Designing a minibinder against POP5

The target is ribonuclease P/MRP protein subunit POP5 from Pleistophoridae.

Target sequence: MATKKVRYVIFKIESGNNTLLKMSDASLLNIFRDQMYEMYGSFGMMHFHNVCLTLFLLHNQIIVLKVPRAIKNEICSAMQQCKSIAGRNVTFNAIMAKSSIKRVRAYLKEKFEKEERLRGQR

Starting binder sequence: MEISERIDYLYNLIKDIYEKQKDLEKVQKVHHKFEKYVIKNEDKFSKEIIKKVEDYSFEIMDMILDLMEN

The predicted pose of the binder on its target:
Amino acid sequence: MATKKVRYVIFKIESGNNTLLKMSDASLLNIFRDQMYEMYGSFGMMHFHNVCLTLFLLHNQIIVLKVPRAIKNEICSAMQQCKSIAGRNVTFNAIMAKSSIKRVRAYLKEKFEKEERLRGQR
Amino acid sequence: MEISERIDYLYNLIKDIYEKQKDLEKVQKVHHKFEKYVIKNEDKFSKEIIKKVEDYSFEIMDMILDLMEN
């Protein structure tokens, strides 16, 4: 039996004028699915079925996707090509990929603690 | 209810569910309400309220990921 491997890819949302991306989880996933189809056709659609939105921290502008390892690079490329959503300029930057939720948690805790220290210096 | 009091209420509700029930789905439902309230009212937030929301958001993220770890 082949063991399916997954990756948790962490994306930072960057938008012009610091506006929050106000959209539902389902709408966001539909946009990503459509981009995968646009770039990769049937291959993208076949594998996108296994993609889950693990976490969407709207205020922090962080997305975590659980993706099959086999299409990690394709998902990252597709999200980077999503340059406009609902008439807004946005960028989805893959900033880290981790093999487990435990490692995602450790990474995000360290990241936010560092940001807090830097904000306190301003 | 004041903005700061509503934010505290939603955070404490999330924390109570997390501590007593350990129910990921319920935590996520109230977290969604917390986020909707923040988005609706963010143009009215003072710097102090913004800081509070950031601190609470960090704590809520940690609770959610803890529950997902099992």
């Amino acid at each position: 039996m082949a063991t399916k491997k997954v990756r948790y890819v962490i994306f930072k949302i960057e938008s012009g004028n610091n506006t929050l991306l106000k959209m539902s989880d389902a709408s966001l996933l539909n946009i990503f699915r459509d981009q995968m189809y646009e770039m990769y056709g049937s291959f993208g659609m076949m594998h996108f079925h296994n993609v889950c939105l693990t976490l969407f921290l709207l205020h922090n502008q962080i997305i975590v996707l659980k993706v099959p390892r086999a299409i990690k690079n394709e998902i990252c490329s597709a999200m980077q090509q999503c340059k406009s959503i609902a008439g807004r300029n946005v960028t989805f930057n893959a900033i880290m990929a981790k093999s487990s939720i435990k490692r995602v948690r450790a990474y995000l805790k360290e990241k936010f603690e560092k940001e807090e220290r830097l904000r306190g210096q301003r | 209810m004041e903005i700061s009091e509503r934010i505290d209420y939603l955070y404490n509700l999330i924390k109570d569910i997390y501590e007593k029930q350990k129910d990921l789905e319920k935590v996520q439902k109230v977290h969604h309400k917390f986020e909707k309230y923040v988005i609706k009212n963010e143009d009215k937030f003072s710097k102090e309220i913004i800081k509070k929301v950031e601190d609470y958001s960090f704590e809520i993220m940690d609770m959610i990921l803890d529950l997902m770890e099992n």

All structures and outcomes here are computed predictions, and none has been checked by experiment.

The first variant makes I64L and L65I in the binder's third helix, and it ranks lower than the starting design, which remains the baseline. In that baseline, Ile64 only grazes the target's Leu55, while Leu65 rests against Leu55 and Arg105. The variant cannot be placed reliably on the target. Both mutations merely move a branch in the side chain, which suggests that shape matters here as well as hydrophobicity.

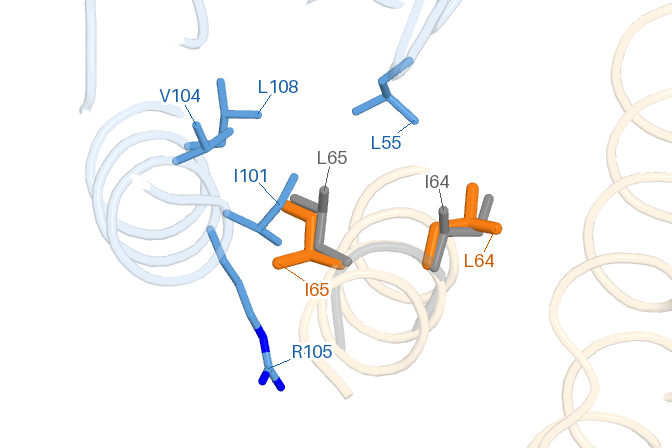
L65I and I64L, laid onto the earlier pose near Leu55 and Arg105, with old side chains in gray, new ones in orange and target residues in blue. Here and below, any dashes link polar atoms that lie close in one sampled model; the text goes by what most predictions agree on, which may be fewer bonds.

With L65F and E69N, the design is a much poorer predicted binder. Leu65 becomes a bulky ring, and neutral asparagine replaces a glutamate that touches the target's Lys102 and forms a salt bridge with Arg105. No dependable pose emerges, so crowding and loss of charge are only possible explanations.

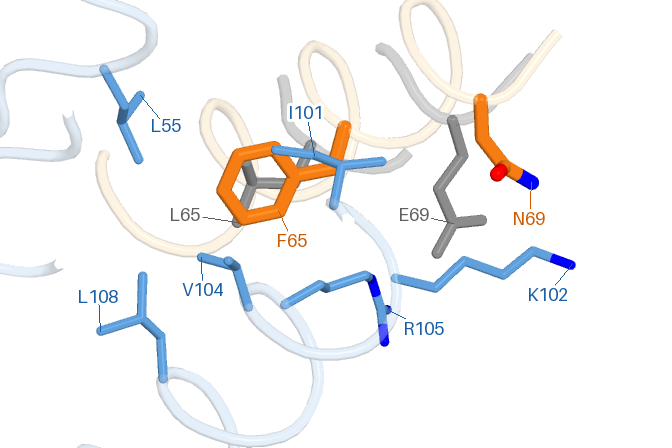
L65F and E69N beside the target's Leu55, Lys102 and Arg105.

H32K and K36F, in the second helix, are predicted to boost binding greatly. Neither original residue has a consistent target contact. Lys32 now forms a salt bridge with the target's Asp25 and a hydrogen bond to the backbone of Phe56, and the binder's Glu35 gains contact with Leu57. Phe36 has no consistent partner in this model. The lysine's reach and positive charge offer a plausible explanation, although the mutations are not tested separately. This pair is carried forward into the baseline.

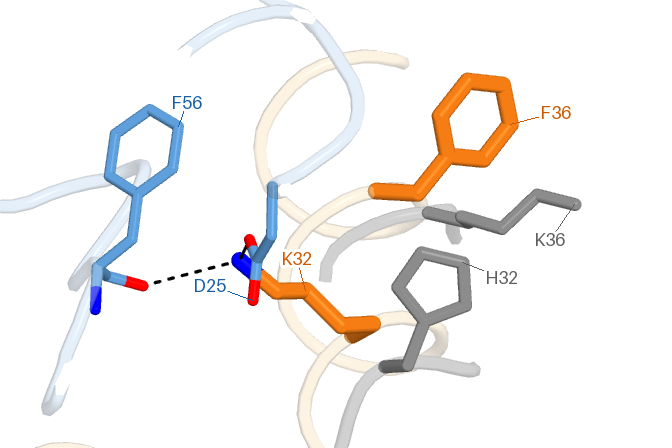
H32K and K36F, shown with the target's Asp25 and Phe56.

A variant combining K32N, E35S, M61V and D62W is expected to be a far weaker binder. It shortens Lys32 and Glu35, which both hydrogen bond to the target's backbone, and Met61, which lies against Leu57, Leu108, Lys109 and Phe112. It also removes the charge with which Asp62 pairs with Arg105 and Lys109. The resulting pose is too uncertain to show which loss matters most.

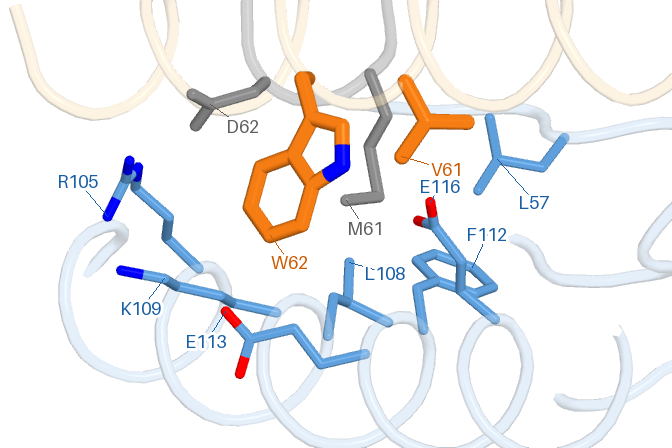
M61V and D62W near the target's Leu57, Arg105, Lys109 and Phe112.

Together, D55F, D62S, M68E and E69D rank far lower. Phe55 removes a likely repulsion with the target's Glu116 but finds no partner, and the binder's Lys51 loses its salt bridge to that glutamate. Ser62 makes a backbone hydrogen bond to Arg105 in place of two salt bridges, and the shorter Asp69 no longer pairs with Arg105. Glu68 does gain a salt bridge with the target's Lys66, but this apparently cannot offset the losses.

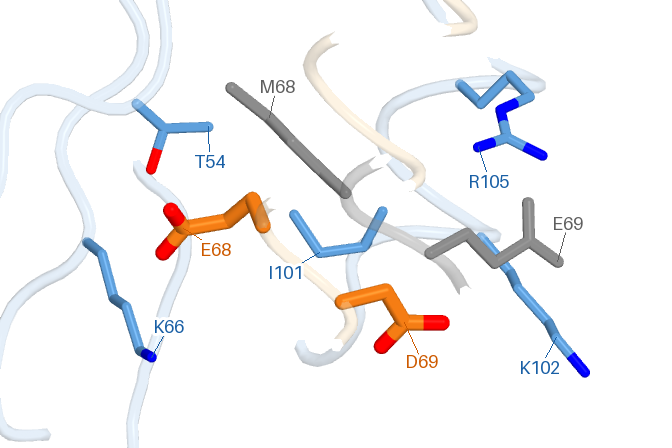
M68E and E69D with the target's Thr54, Lys66, Ile101 and Arg105.

E35D alone gives a poorer predicted binder. Glu35 lies against the target's Leu57 and Leu58 and hydrogen bonds to the backbone of Leu58 and His59. Aspartate keeps only the Leu58 contacts, though the third helix picks up some packing elsewhere. Since the charge is unchanged, the missing methylene group probably costs useful reach.

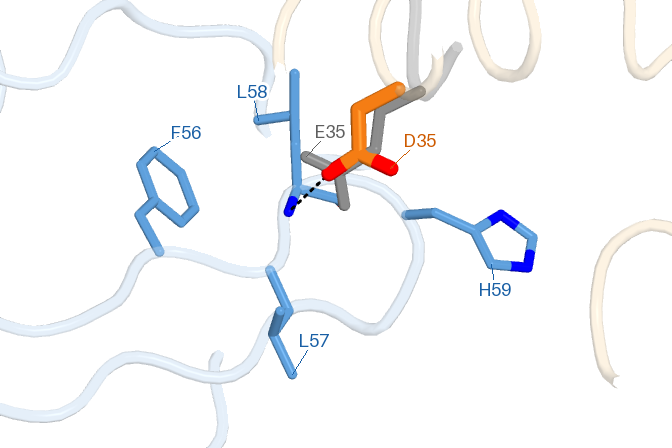
E35D beside the target's Leu57, Leu58 and His59.

The set F58L, M61W, L65E and D66A is predicted to diminish binding sharply. In the baseline, the binder's Phe58 and Met61 share the target's Phe112, while Leu65 and Asp66 both meet Arg105, the latter through a salt bridge. The variant has no reliable pose. Resizing two hydrophobic residues, charging a third and removing an acid may be more than this face tolerates.

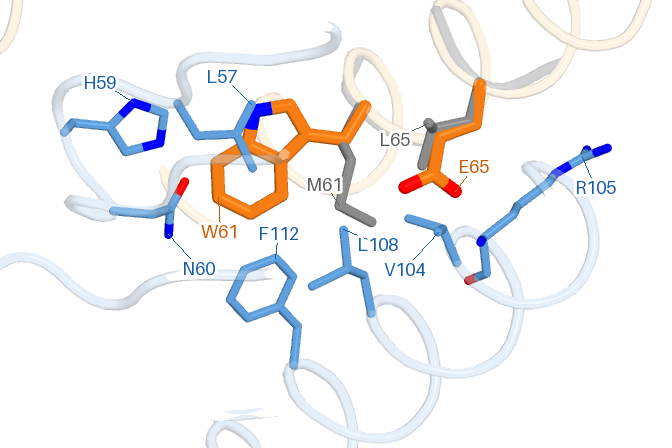
M61W and L65E, laid onto the earlier pose near the target's Leu57, Arg105, Leu108 and Phe112.

The single mutation M68A is expected to make a stronger binder. Met68 touches the target's Thr54 and Ile101, whereas alanine touches only Ile101. In the neighboring helix, Gln28 gains hydrogen bonds to the backbone of Leu53 and Thr54, and Lys32 gains contact with Leu58, although Glu35 loses its bond to His59. Trimming the methionine may let the binder settle more comfortably against the target's strand. Ala68 joins the baseline.

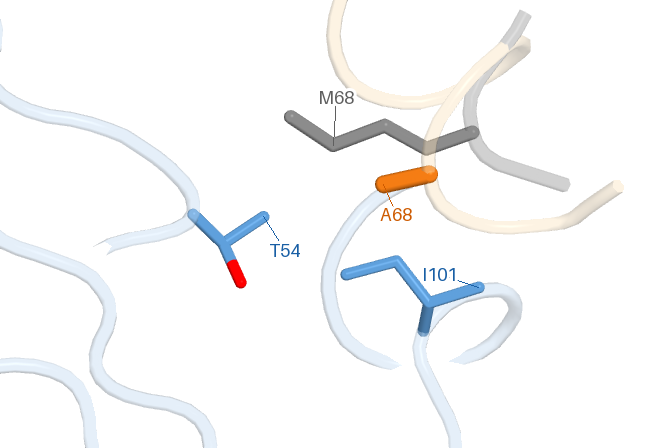
M68A next to the target's Thr54 and Ile101.

Pairing I64A with E69M yields a much poorer predicted binder. Ile64 now sits against the target's Leu55, which alanine scarcely reaches. Met69 preserves the glutamate's contacts with Ile101 and Lys102 but cannot form its salt bridge with Arg105. Either loss could contribute.

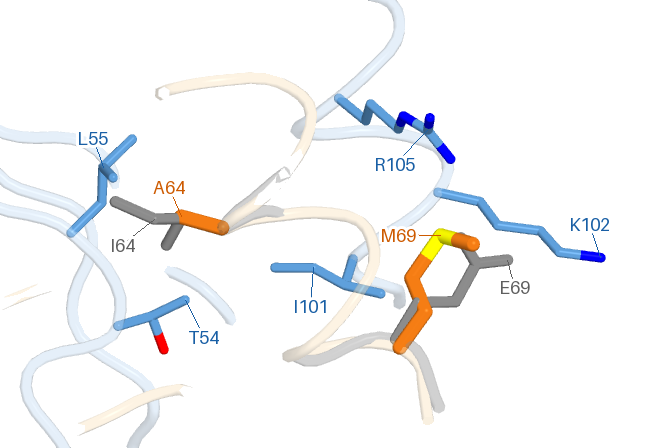
E69M and I64A with the target's Leu55, Ile101, Lys102 and Arg105.

The variant with K32E, E35R, F36D and I39V ranks lower. Glu32 hydrogen bonds to the backbone of the target's Asp25 but brings a like charge close to it. Arg35 takes over the salt bridge to Asp25, giving up the bond to the Leu58 backbone. Phe36, which in this baseline lies against Lys22, Met23 and Leu58, becomes an aspartate with no lasting contact, and Val39 falls short of Leu20. Relocating the salt bridge does not appear to make up for the repulsion and thinner hydrophobic cover.

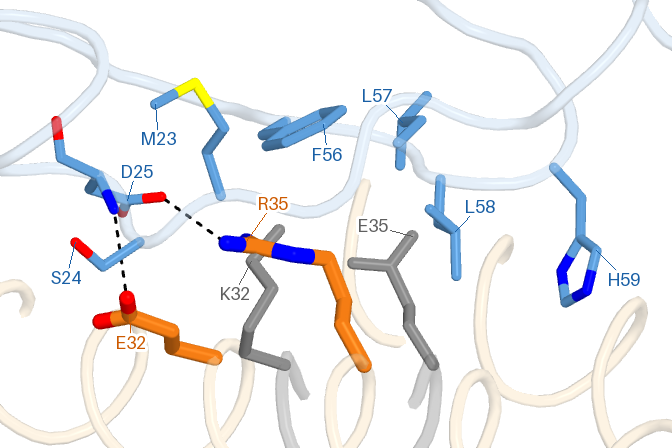
E35R and K32E near the target's Asp25, Phe56 and Leu58.

Introducing Q28G, D55L, L65Y and A68T is predicted to diminish binding greatly. Glycine lacks the side chain with which Gln28 bonds to the target's strand, and it tends to destabilize helices. Leu55 removes the binder's acid near Glu116, while Tyr65 and Thr68 add bulk at positions facing Ile101. With no trustworthy pose, crowding there remains a guess.

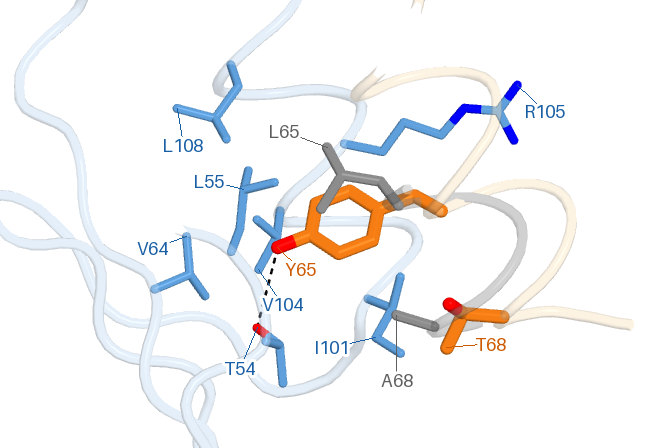
L65Y and A68T beside the target's Thr54, Leu55, Ile101 and Arg105.

E35D, F36S, F58Y and D62Y together make a far poorer predicted binder. The first two shrink side chains that meet the target's Leu58. The others add a hydroxyl to the ring beside Phe112 and remove the acid that pairs with Arg105 and Lys109. The model finds no convincing placement, so the effects cannot be separated.

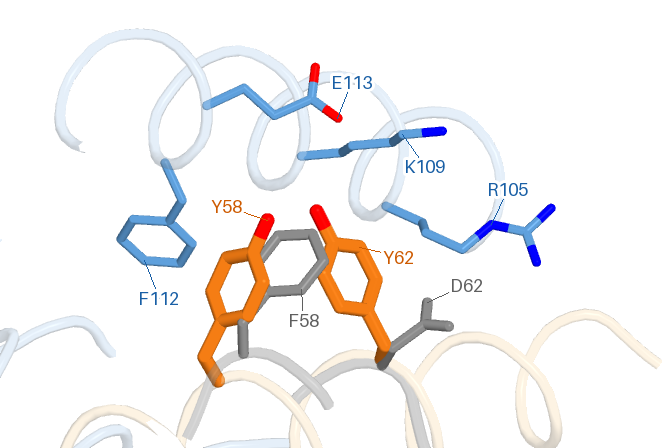
F58Y and D62Y with the target's Arg105, Lys109, Phe112 and Glu113.

E35D, now tried alone on the Ala68 baseline, ranks far lower. Aspartate still touches the target's Leu58 but loses the hydrogen bond to its backbone and the contact with Leu57. Nearby, Lys32 lets go of Phe56 and Leu58, and Phe36 of Lys22. The full length of glutamate seems to help hold this stretch of helix in place.

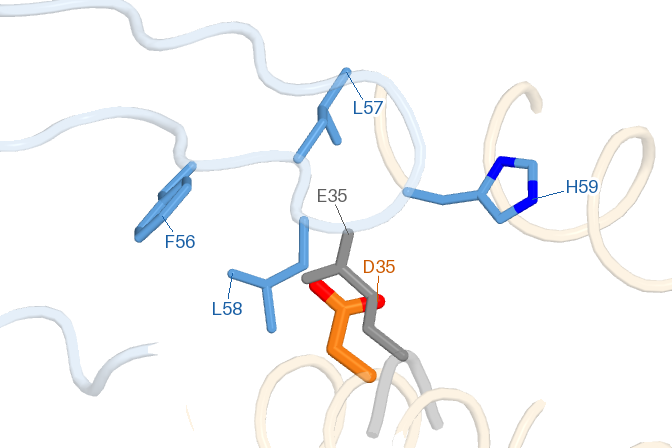
E35D near the target's Phe56, Leu57 and Leu58.

A design carrying E42A and F58Y is expected to be a weaker binder. Tyr58 retains the ring's contacts with the target's Lys109, Phe112 and Glu113 and adds a hydrogen bond to Glu113. However, Ala42 cannot make the glutamate's bond to His59, and Gln28 loses its bond to Leu53. An added hydrogen bond need not help overall, especially where water competes for it.

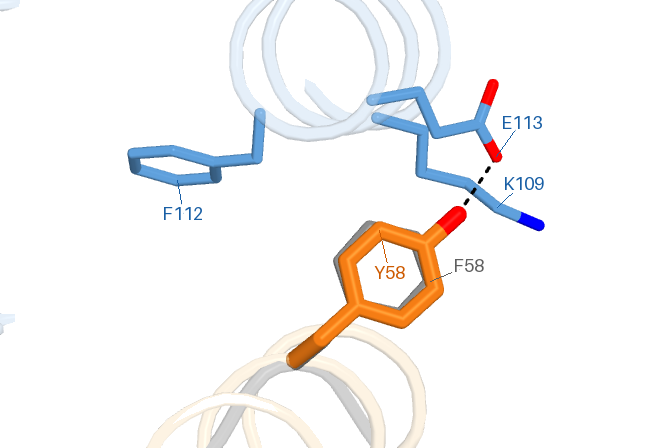
F58Y against the target's Lys109, Phe112 and Glu113.

With I39F and E69I, predicted binding is greatly diminished. Phe39 keeps the isoleucine's contacts with the target's Leu20 and Lys22 but loses Leu58, so the larger side chain covers no more of this patch. Ile69, like the earlier methionine, touches Ile101 and Lys102 but gives up the Arg105 salt bridge. The recurrence suggests that this charge matters.

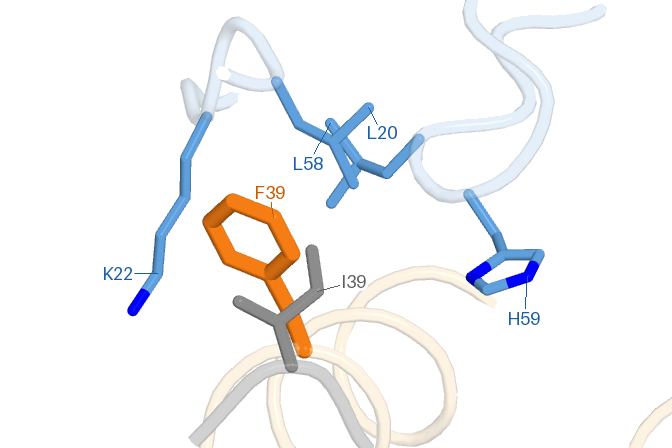
I39F among the target's Leu20, Lys22 and Leu58.

The combination of K32Y, F58Y, M61I and I64V ranks much lower. Tyr32 lies against the target's Met23, Ser24 and Leu58 but lacks the lysine's bonds to Asp25 and Phe56. Tyr58 touches only Phe112. Ile61 keeps Phe112 and gains Leu57 while losing Leu55, Leu108 and Lys109, and Val64 stays on Leu55. New contacts with His59 apparently do not compensate for the lost salt bridge and sparser packing.

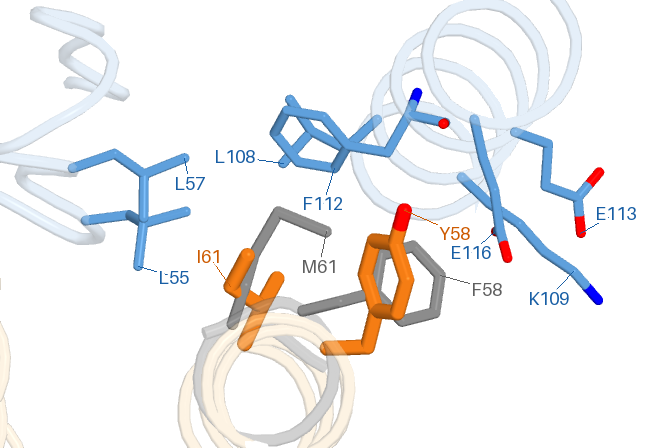
M61I and F58Y near the target's Leu57, Leu108, Lys109 and Phe112.

Q28K, K40D, D43S and S57I give a better predicted binder. Lys28 keeps the hydrogen bond to the target's Leu53 backbone but not the one to Thr54. Two previously idle positions engage: Asp40 forms a salt bridge with Lys22, and Ile57 rests on His59. Ser43, like the aspartate before it, has no regular partner. Elsewhere, Lys32 trades its backbone bond from Phe56 to Met23, Glu35 regains its bond to His59 as Glu42 loses its own, and Leu65 reaches Val104. Widening the interface plausibly helps, though no single mutation can be credited. All four are kept.

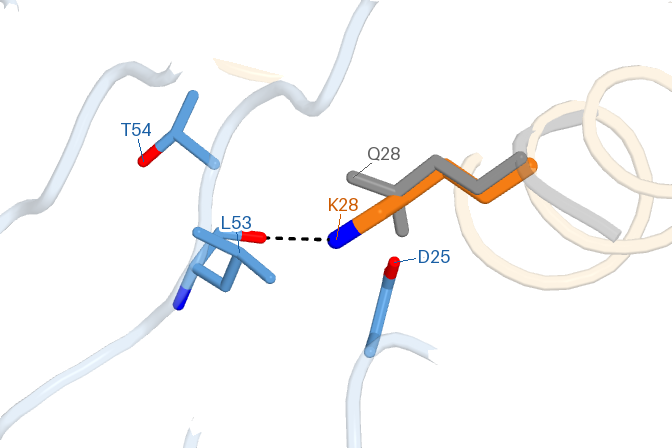
Q28K with the target's Asp25, Leu53 and Thr54.

This design is the best overall and is expected to be a much stronger binder than the start, with a confidently modelled interface. It carries Q28K, H32K, K36F, K40D, D43S, S57I and M68A.

Final binder sequence: MEISERIDYLYNLIKDIYEKQKDLEKVKKVHKKFEFYVIDNESKFSKEIIKKVEDYIFEIMDMILDLAEN

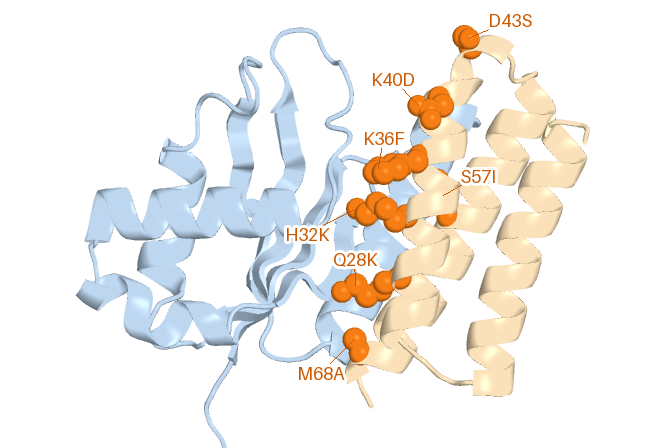
The final complex, with the target in pale blue, the binder in pale orange and side chains that differ from the start as orange spheres.

The predictions favor a binder that engages this target with two helices. On the second helix, they favor lysine at 32 opposite the target's Asp25, a full-length glutamate at 35 reaching the backbone of Leu58 and His59, and hydrophobic Phe36 and Ile39 around Leu58. A hydrogen bond donor at 28 for the target's strand and an acid at 40 facing Lys22 add to this surface.

On the third helix, they favor a hydrophobic face of Ile57, Phe58, Met61, Ile64 and Leu65, covering the target's His59, Phe112, Leu108, Leu55 and Ile101, with a small alanine at 68. The binder's Asp62, Asp66 and Glu69 complement the target's Arg105, and Asp62 also pairs with Lys109. The clearest thing to avoid is shortening Glu35. Removing the charge at 32, 62 or 69 and reshaping 58, 61 or 65 also look unfavorable, though that evidence comes from variants with several mutations at once.